# An antibody Fv against an E2F/DP winged-helix domain

The starting design is an antibody Fv modelled against an E2F/DP family winged-helix DNA-binding domain-containing protein from Protostomia.

Target sequence: MNNNMDNLQSRFEKSLGLLTSRFVYLLQHSPDGILDLKAAAKALEVKQKRRIYDITNVLEGIGLIEKKTQNIVQWR

Starting design: VH: EVQLVESGGGLVQPGGSLRLSCAASGFSISSYTIHWVRQAPGKGLEWVASINVGGGSTSYADSVKGRFTISADTSKNTAYLQMNSLRAEDTAVYYCARSSSRGRRTTGPTGWLHYWGQGTLVTVSS VL: DIQMTQSPSSLSASVGDRVTITCRASQSVYYGLAWYQQKPGKAPKLLIYSGALLYSGVPSRFSGSRSGTDFTLTISSLQPEDFATYYCQQAFSYPATFGQGTKVEIK

The predicted pose of the binder on its target:
């Protein structure tokens, strides 16, 4: 029940769930609710851009974001 | 083009009052949070006050609470800072700024300050 | 209140140098940190928001990074127009707080 082990944060740092919450934070606080996915990948220190697309596919599928052109998303 | 223009600065004696104006153009202030940030000569930046214009909520730094009042007039697209009981330590250039706050999910007065006015100097001296 | 401690207070560097400025928050601010540039007699300009995102129109030689509560602004190759004072600001919680500033002087 309690996940208070010292190394949990390090192991979860790149997990898709944690990455998704960080991505949503960046998007919610971006000017005009618009975020460049390449910039987001760099800011979140994501090695592979594919992980960002996994996140945006889920968020688009549940109706929270809208994909624009050229790797740009907008918060609905 | 987004612009913010401050006016109303000047020389005032301690205990006096002054009202600053922040005239906005290129956007409606009713959709944003407007901030006052001041800078004493040779010193750093200090946040003073914010107003979420649409929601009406206001916030103040402890150093000015009870003496300063931030307000807005949406029909003039202008924010104001009424400064009462002025002290020498209030001497500063006063900037108004607009945060990029999102309409539905405002995180309070601390959004990113991406548009700033040119500033207006307030000097409080005896 | 969250205190923001910048270092150094000032530095001198030559054109072309890599410059780093650090800002430490007294508690977690998540990604809620911005960097501003201010030139003498001018209003501050936003450079970096959300810890590492480059604001529109800002040259790519500017970058931001985050490690826990430590934030770094980097200028990869200093230019003459980068002579300015730089401020960090936490935008995570009320009240907004700024670092004390770092003056960058061209040698």
């Amino acid at each position: 029940m309690n996940n208070n082990m010292d190394n949990l944060q390090s192991r979860f740092e790149k997990s898709l769930g944690l990455l998704t919450s960080r991505f949503v934070y960046l998007l919610q606080h971006s000017p005009d609710g618009i975020l460049d996915l390449k910039a987001a990948a760099k800011a979140l220190e994501v090695k592979q851009k594919r992980r960002i697309y996994d996140i945006t596919n889920v968020l688009e599928g549940i109706g929270l974001i809208e994909k624009k052109t050229q790797n740009i998303v907008q918060w609905r | 083009e987004v612009q913010l223009v401050e006016s109303g600065g000047g020389l005032v004696q301690p205990g006096g009052s002054l009202r600053l104006s922040c005239a906005a153009s290129g956007f409606s202030i009713s959709s944003y949070t407007i901030h006052w940030v001041r800078q004493a000569p040779g010193k750093g930046l200090e946040w003073v006050a914010s107003i979420n214009v649409g929601g009406g909520s206001t916030s103040y730094a402890d150093s000015v609470k009870g003496r300063f009042t931030i307000s807005a007039d949406t029909s003039k697209n202008t924010a104001y800072l009424q400064m009462n009981s002025l002290r020498a330590e209030d001497t500063a250039v006063y900037y108004c700024a607009r945060s990029s706050s999102r309409g539905r999910r405002t995180t309070g007065p601390t959004g990113w300050l991406h548009y700033w006015g040119q500033g207006t100097l307030v000097t409080v001296s005896s | 209140d969250i205190q923001m401690t910048q270092s150094p207070s000032s530095l001198s560097a030559s054109v072309g140098d890599r410059v780093t400025i650090t800002c430490r928050a007294s508690q977690s601010v998540y990604y809620g940190l911005a960097w501003y540039q201010q030139k003498p007699g001018k209003a501050p300009k936003l450079l970096i928001y959300s810890g590492a995102l480059l604001y529109s129109g800002v040259p790519s030689r500017f970058s931001g990074s985050r490690s826990g509560t430590d934030f770094t602004l980097t200028i990869s190759s200093l230019q003459p127009e980068d002579f300015a004072t730089y401020y960090c600001q936490q935008a995570f919680s009320y009240p907004a707080t700024f670092g004390q500033g770092t003056k960058v002087e061209i040698k």

H: and L: mark the binder's heavy and light chains, and unprefixed residues belong to the target. Numbering is sequential along each chain. Every structure, gain, loss and neutral result here is computed rather than measured.

The light chain supplies most of the interface. In CDR-L1, L:Tyr31 lies against target Arg22, Tyr25, Leu26 and Leu44, while L:Tyr30 and L:Gly32 meet Tyr25. In CDR-L2, L:Ala52 touches Ala43, and L:Leu53 covers Leu26, Ala39 and Ala43. L:Tyr49, L:Tyr55 and H:Ser100 gather around target Pro31, and H:Trp112 hydrogen-bonds to the His29 backbone.

Each variant is compared with the parent sequence, the best design so far, which changes only when a variant outranks it.

## CDR-L1 and the target helix

How do H:Arg102→Lys, L:Tyr31→Asn, L:Leu53→Val and L:Tyr55→Trp fare together?

Prediction: The variant ranks far worse. It cannot be placed reliably, so its contacts are unknown. Asparagine and valine shrink two side chains that share target Leu26, plausibly weakening the nonpolar packing, while tryptophan adds bulk beside Pro31. H:Arg102 only grazes Gln28 and Trp75 in the parent sequence.

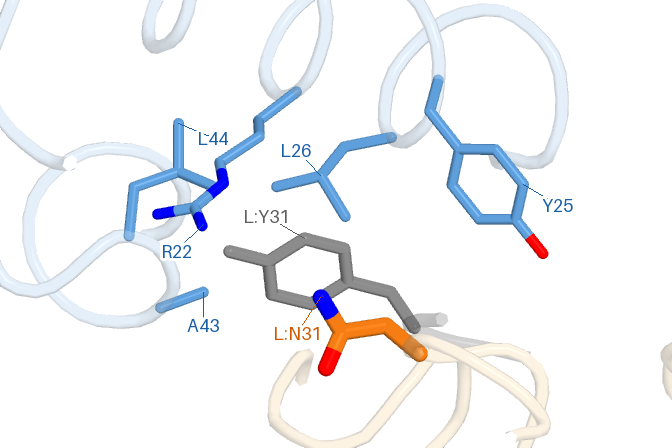
L:Tyr31→Asn overlaid on the parent pose, with the old side chain gray, the new one orange, and target residues including Tyr25 and Leu26 blue. In every panel, a dashed line is a polar contact in that particular model; only those that persist from model to model count as bonds in the text.

What follows from pairing H:Arg105→Glu with L:Tyr31→Val?

Prediction: Predicted affinity falls sharply, and no dependable pose emerges. Valine is hydrophobic but probably too short to span Arg22, Tyr25, Leu26 and Leu44 as the ring does. Reversing the charge of H:Arg105, which brushes Gln28, may also contribute.

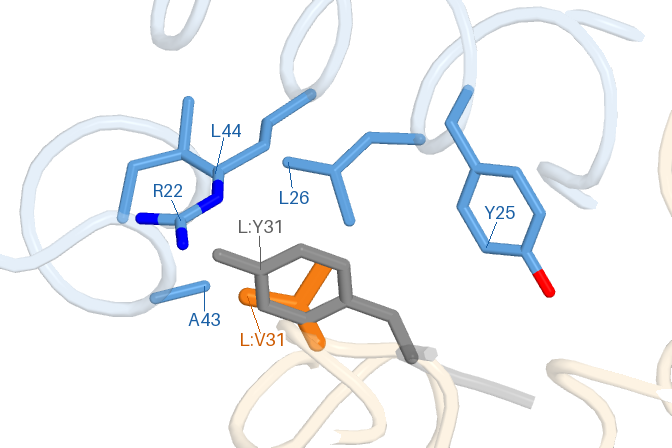
L:Tyr31→Val with target Arg22, Tyr25, Leu26 and Leu44.

What about L:Tyr30→Gln with L:Tyr55→Val?

Prediction: This pair ranks worse. It removes one ring from target Tyr25 and another from Pro31. The new arrangement is uncertain, but neither flexible glutamine nor small valine offers a similar flat face to those cyclic side chains.

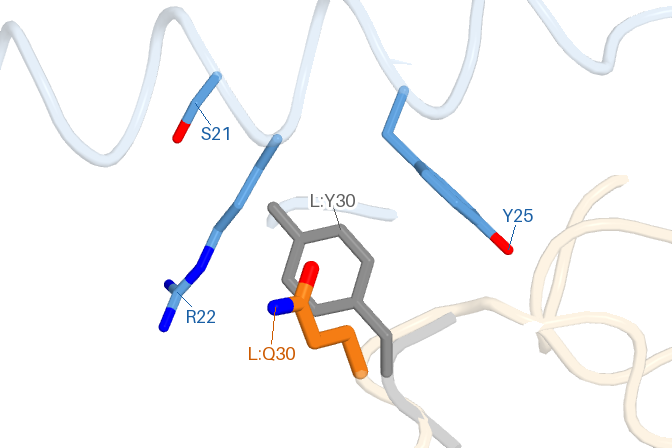
L:Tyr30→Gln beside target Ser21, Arg22 and Tyr25.

## CDR-H3 and the light-chain contacts

What does H:Thr110→Pro do alone?

Prediction: It is predicted to be severely damaging. The threonine has no lasting target contact and the variant has no trustworthy pose, so contacts do not explain the result. Proline restricts the backbone and removes an amide hydrogen, which could distort the loop carrying H:Trp112.

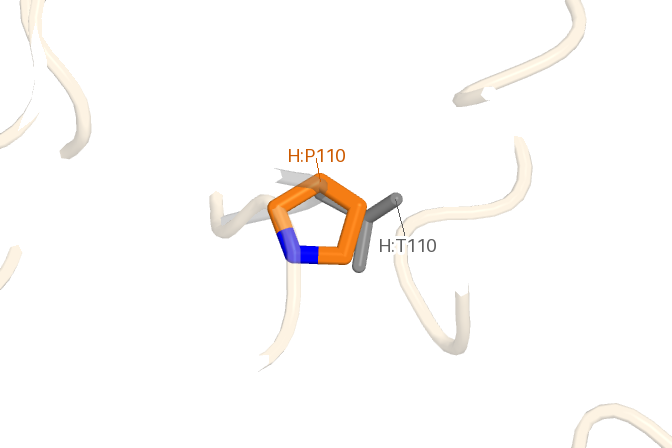
H:Thr110→Pro overlaid on the parent pose, with no target residue near enough to draw.

Where does a variant with H:Ser100→His, H:Arg102→Leu, L:Tyr31→Asp and L:Leu53→Tyr rank?

Prediction: It ranks far worse, and its placement is unresolved. Aspartate would bring a charge beside target Leu26 and Leu44, a cost that nearby Arg22 may not offset. Tyrosine could crowd Ala39 and Ala43, and histidine could crowd Pro31. These effects cannot be separated.

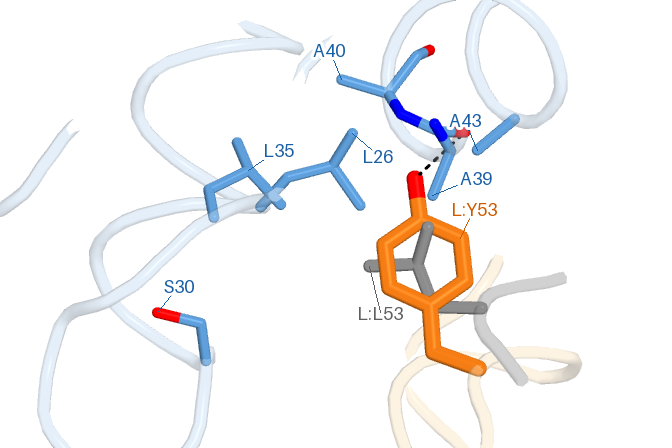
L:Leu53→Tyr near target Leu26, Ala39 and Ala43.

How does H:Gly111→Thr fare alone?

Prediction: Predicted affinity rises greatly, and this becomes the parent sequence. Glycine makes no consistent contact, and threonine only skims target His29, which seems too little to explain the gain. A branched residue replacing flexible glycine may steady the loop beside H:Trp112.

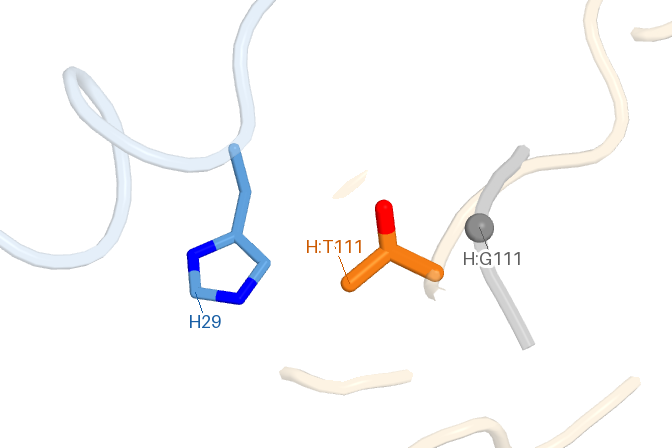
H:Gly111→Thr beside target His29.

## The light-chain surface from target Tyr25 to Pro31

What happens with L:Tyr31→Leu and L:Tyr49→Ile?

Prediction: The combination is predicted to be very damaging. The parent's rings cover the patch around target Leu26 and the loop at Ser30 and Pro31, respectively. No reliable pose shows the replacements, but hydrophobicity alone appears insufficient for at least one position.

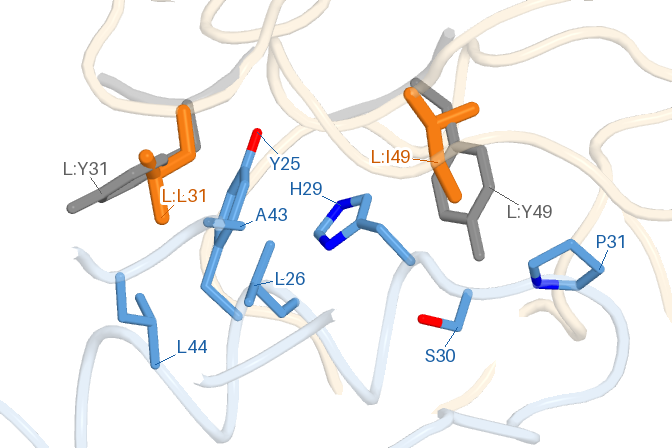
L:Tyr31→Leu and L:Tyr49→Ile with target Tyr25, Leu26, Ser30 and Pro31.

How do H:Gly54→Ser and L:Tyr30→Phe compare with the parent sequence?

Prediction: They are predicted to be tolerated, ranking about the same, and are not carried forward. Phenylalanine rests against Arg22 and Tyr25 as tyrosine does, suggesting that the hydroxyl is dispensable. Neither H:Gly54 nor its replacement engages the target steadily. Elsewhere, H:Trp112 loses its packing against His29.

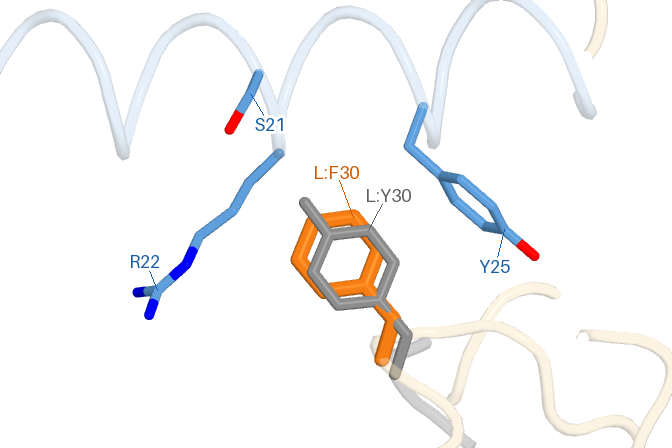
L:Tyr30→Phe beside target Ser21, Arg22 and Tyr25.

What results from H:Arg104→Tyr, L:Tyr30→Ala, L:Gly32→Trp and L:Tyr49→His?

Prediction: Predicted affinity falls steeply, with the pose left uncertain. Alanine removes the ring against Arg22 and Tyr25, and histidine offers Ser30 and Pro31 a smaller, more polar one. Tryptophan may not fit where glycine sits close to Tyr25. H:Arg104 has no regular contact to lose.

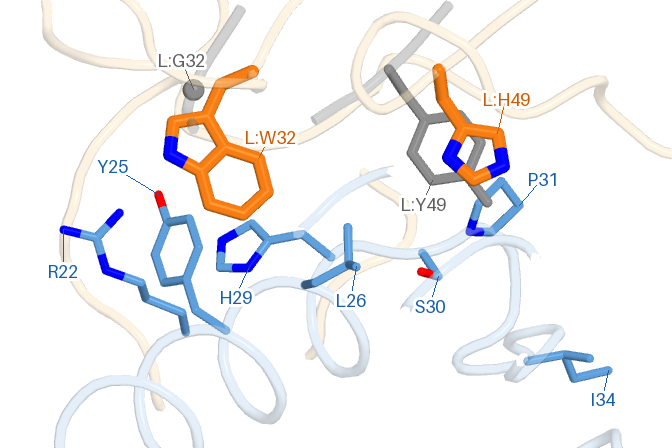
L:Tyr49→His and L:Gly32→Trp with target Tyr25, His29, Ser30 and Pro31.

And H:Arg104→Ala, L:Ser50→Phe, L:Leu53→Phe and L:Tyr55→Ser?

Prediction: This set ranks far worse and yields no convincing placement. L:Ser50 lightly touches Tyr25, Leu26 and His29, and L:Leu53 already lies against Leu26, so two phenylalanines might overfill the space. Meanwhile, serine takes a ring away from Pro31.

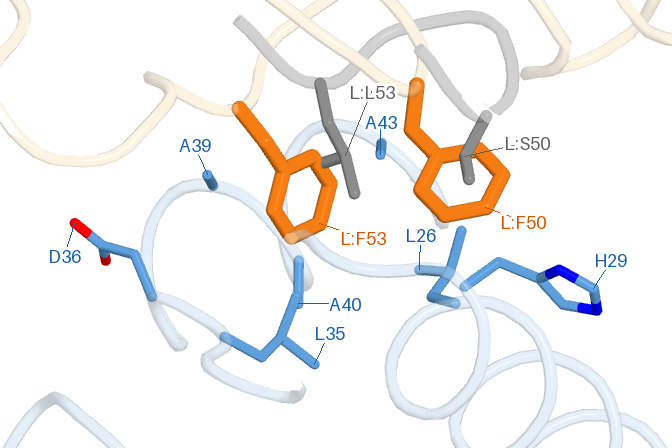
L:Leu53→Phe and L:Ser50→Phe near target Leu26, His29, Ala39 and Ala43.

## CDR-H3 along target Gln28 to Pro31

What is the effect of H:Gly103→Pro, H:Arg104→Leu, H:His114→Gly and L:Tyr30→Phe?

Prediction: The variant ranks better, and all four mutations enter the parent sequence. H:Leu104 settles against Gln28, where arginine has no steady contact, and L:Phe30 retains Arg22 and Tyr25. H:Gly114 gives up histidine's contact with Pro31. H:Pro103 makes no lasting contact but may stiffen the loop. The new packing could help, though no mutation is isolated.

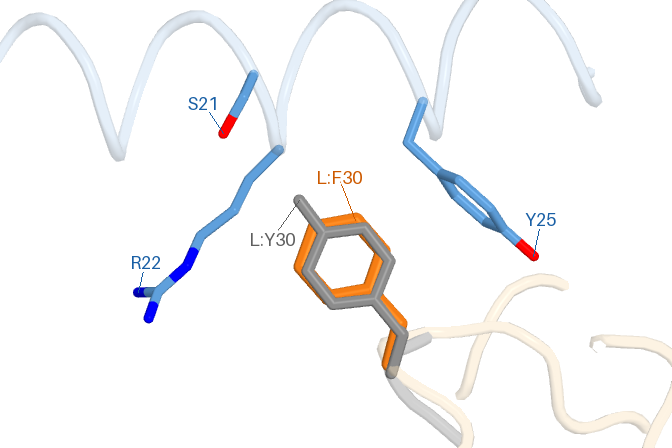
L:Tyr30→Phe with target Ser21, Arg22 and Tyr25.

How does the design respond to H:Ser28→Thr, H:Leu104→Tyr, H:Trp112→Ala and L:Phe92→Tyr?

Prediction: It ranks far worse. H:Ala112 merely brushes Pro31, lacking tryptophan's packing and hydrogen bond at His29, and H:Tyr104 loses the Gln28 contact. These losses probably outweigh the closer fit of L:Tyr92 against Tyr25. H:Thr28, like the serine, has no steady target partner.

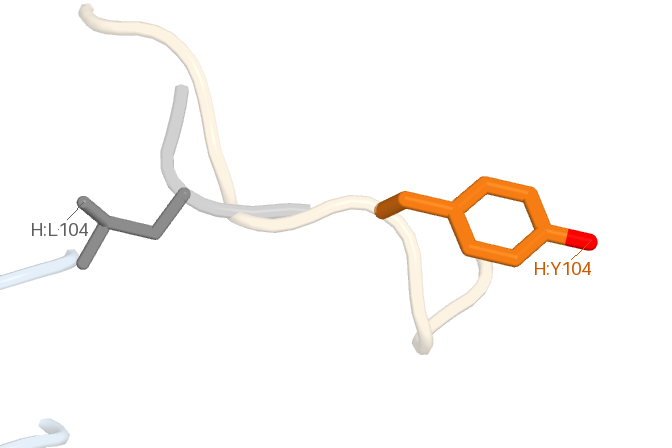
H:Leu104→Tyr, with the parent binder overlaid on the new pose and no target residue near enough to draw.

What do H:Ser101→Val and L:Gly51→Ala do together?

Prediction: They are predicted to be advantageous, and both join the parent sequence. Serine only skims the stretch from Gln28 to Asp32, whereas valine nestles against His29 and Pro31, whose rings plausibly suit its methyl groups. L:Ala51, like the glycine, makes no stable contact but could help indirectly. The gain comes despite L:Arg66 now approaching the like-charged target Arg22.

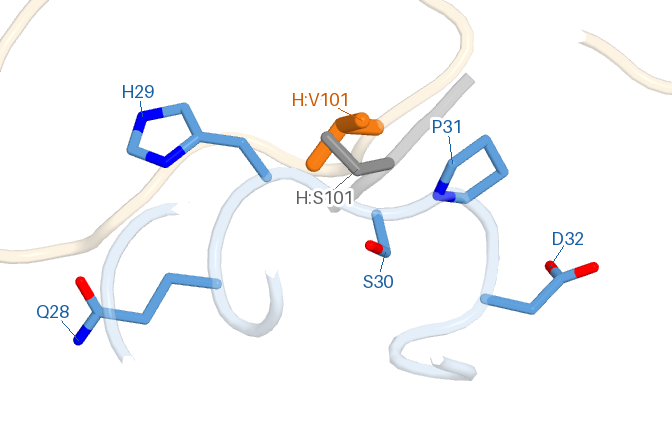
H:Ser101→Val alongside target Gln28 through Asp32.

## Light-chain loops around target Tyr25 and Leu26

Where do H:Thr110→Val, L:Phe30→Tyr, L:Tyr49→Ala and L:Leu53→Gly leave the design?

Prediction: Predicted affinity falls a long way, and the pose is undetermined. Alanine and glycine strip away side chains covering Ser30, Pro31, Leu26 and Ala39. That seems a likelier cause than restoring L:Tyr30, given the earlier neutral exchange, although H:Val110 could also disturb its loop.

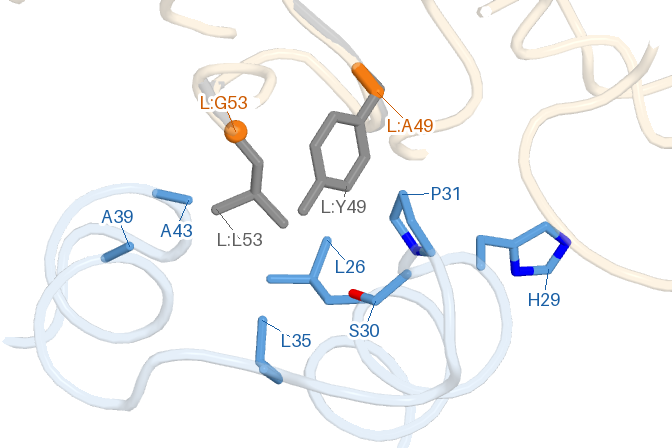
L:Leu53→Gly and L:Tyr49→Ala overlaid on the parent pose, near target Leu26, Ser30, Pro31 and Ala39.

What does L:Gly32→Pro do by itself?

Prediction: It is predicted to be highly damaging. Proline touches Tyr25, but glycine's backbone hydrogen bond to that residue disappears. L:Phe30 also loses Arg22 and Tyr25, and H:Val101 loses Pro31. Proline's rigid ring and missing amide hydrogen probably upset the fit well beyond its own position.

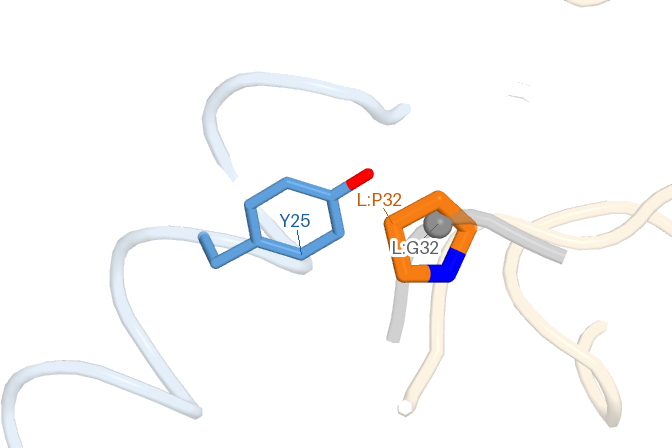
L:Gly32→Pro beside target Tyr25.

How does L:Tyr31→Asn fare by itself?

Prediction: It ranks far worse. Asparagine hydrogen-bonds to Arg22 and still meets Tyr25 and Leu26, but no longer reaches Leu44. L:Phe30 loses Arg22 and Tyr25, and L:Leu53 loses Leu26. The new bond apparently cannot replace a large ring that also helps seat its neighbours.

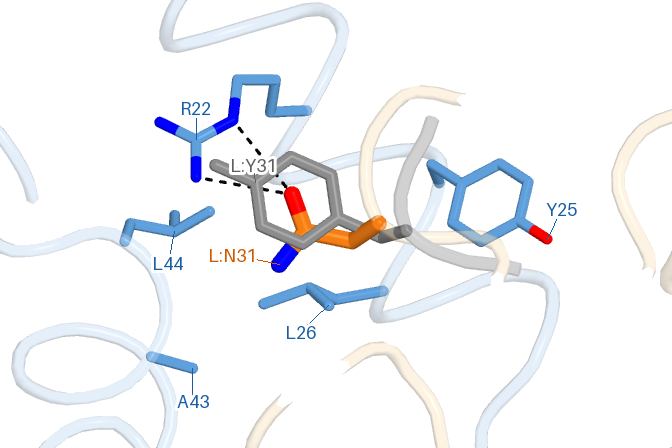
L:Tyr31→Asn with target Arg22, Tyr25, Leu26 and Leu44.

## The whole interface

The best design ranks far better than the start. It carries H:Ser101→Val, H:Gly103→Pro, H:Arg104→Leu, H:Gly111→Thr, H:His114→Gly, L:Tyr30→Phe and L:Gly51→Ala.

Final sequence: VH: EVQLVESGGGLVQPGGSLRLSCAASGFSISSYTIHWVRQAPGKGLEWVASINVGGGSTSYADSVKGRFTISADTSKNTAYLQMNSLRAEDTAVYYCARSSVRPLRTTGPTTWLGYWGQGTLVTVSS VL: DIQMTQSPSSLSASVGDRVTITCRASQSVFYGLAWYQQKPGKAPKLLIYSAALLYSGVPSRFSGSRSGTDFTLTISSLQPEDFATYYCQQAFSYPATFGQGTKVEIK

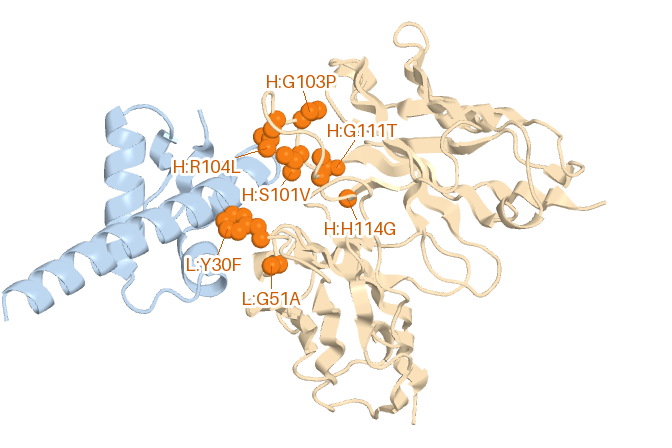
The final complex, with the target pale blue, the binder pale orange and side chains that differ from the start as orange spheres.

At the target helix bearing Arg22, Tyr25 and Leu26, the predictions favor aromatic packing: L:Tyr31, which also reaches Leu44, beside either L:Phe30 or L:Tyr30. They also favor L:Gly32 with its backbone hydrogen bond to Tyr25. Evidence from combined mutations supports a medium aliphatic side chain, L:Leu53, against Leu26 and Ala39, and the rings of L:Tyr49 and L:Tyr55 around Pro31.

Near target His29, the favored CDR-H3 keeps H:Trp112 for packing and hydrogen bonding, with compact, nonpolar H:Val101 bridging to Pro31. It also carries H:Thr111, the only gain traced to a single mutation, perhaps through loop shape.

The predictions disfavor shrinking L:Tyr31, substituting proline for L:Gly32 or H:Thr110, and combinations that strip away contacting rings or add bulk where the light chain already sits close to the target.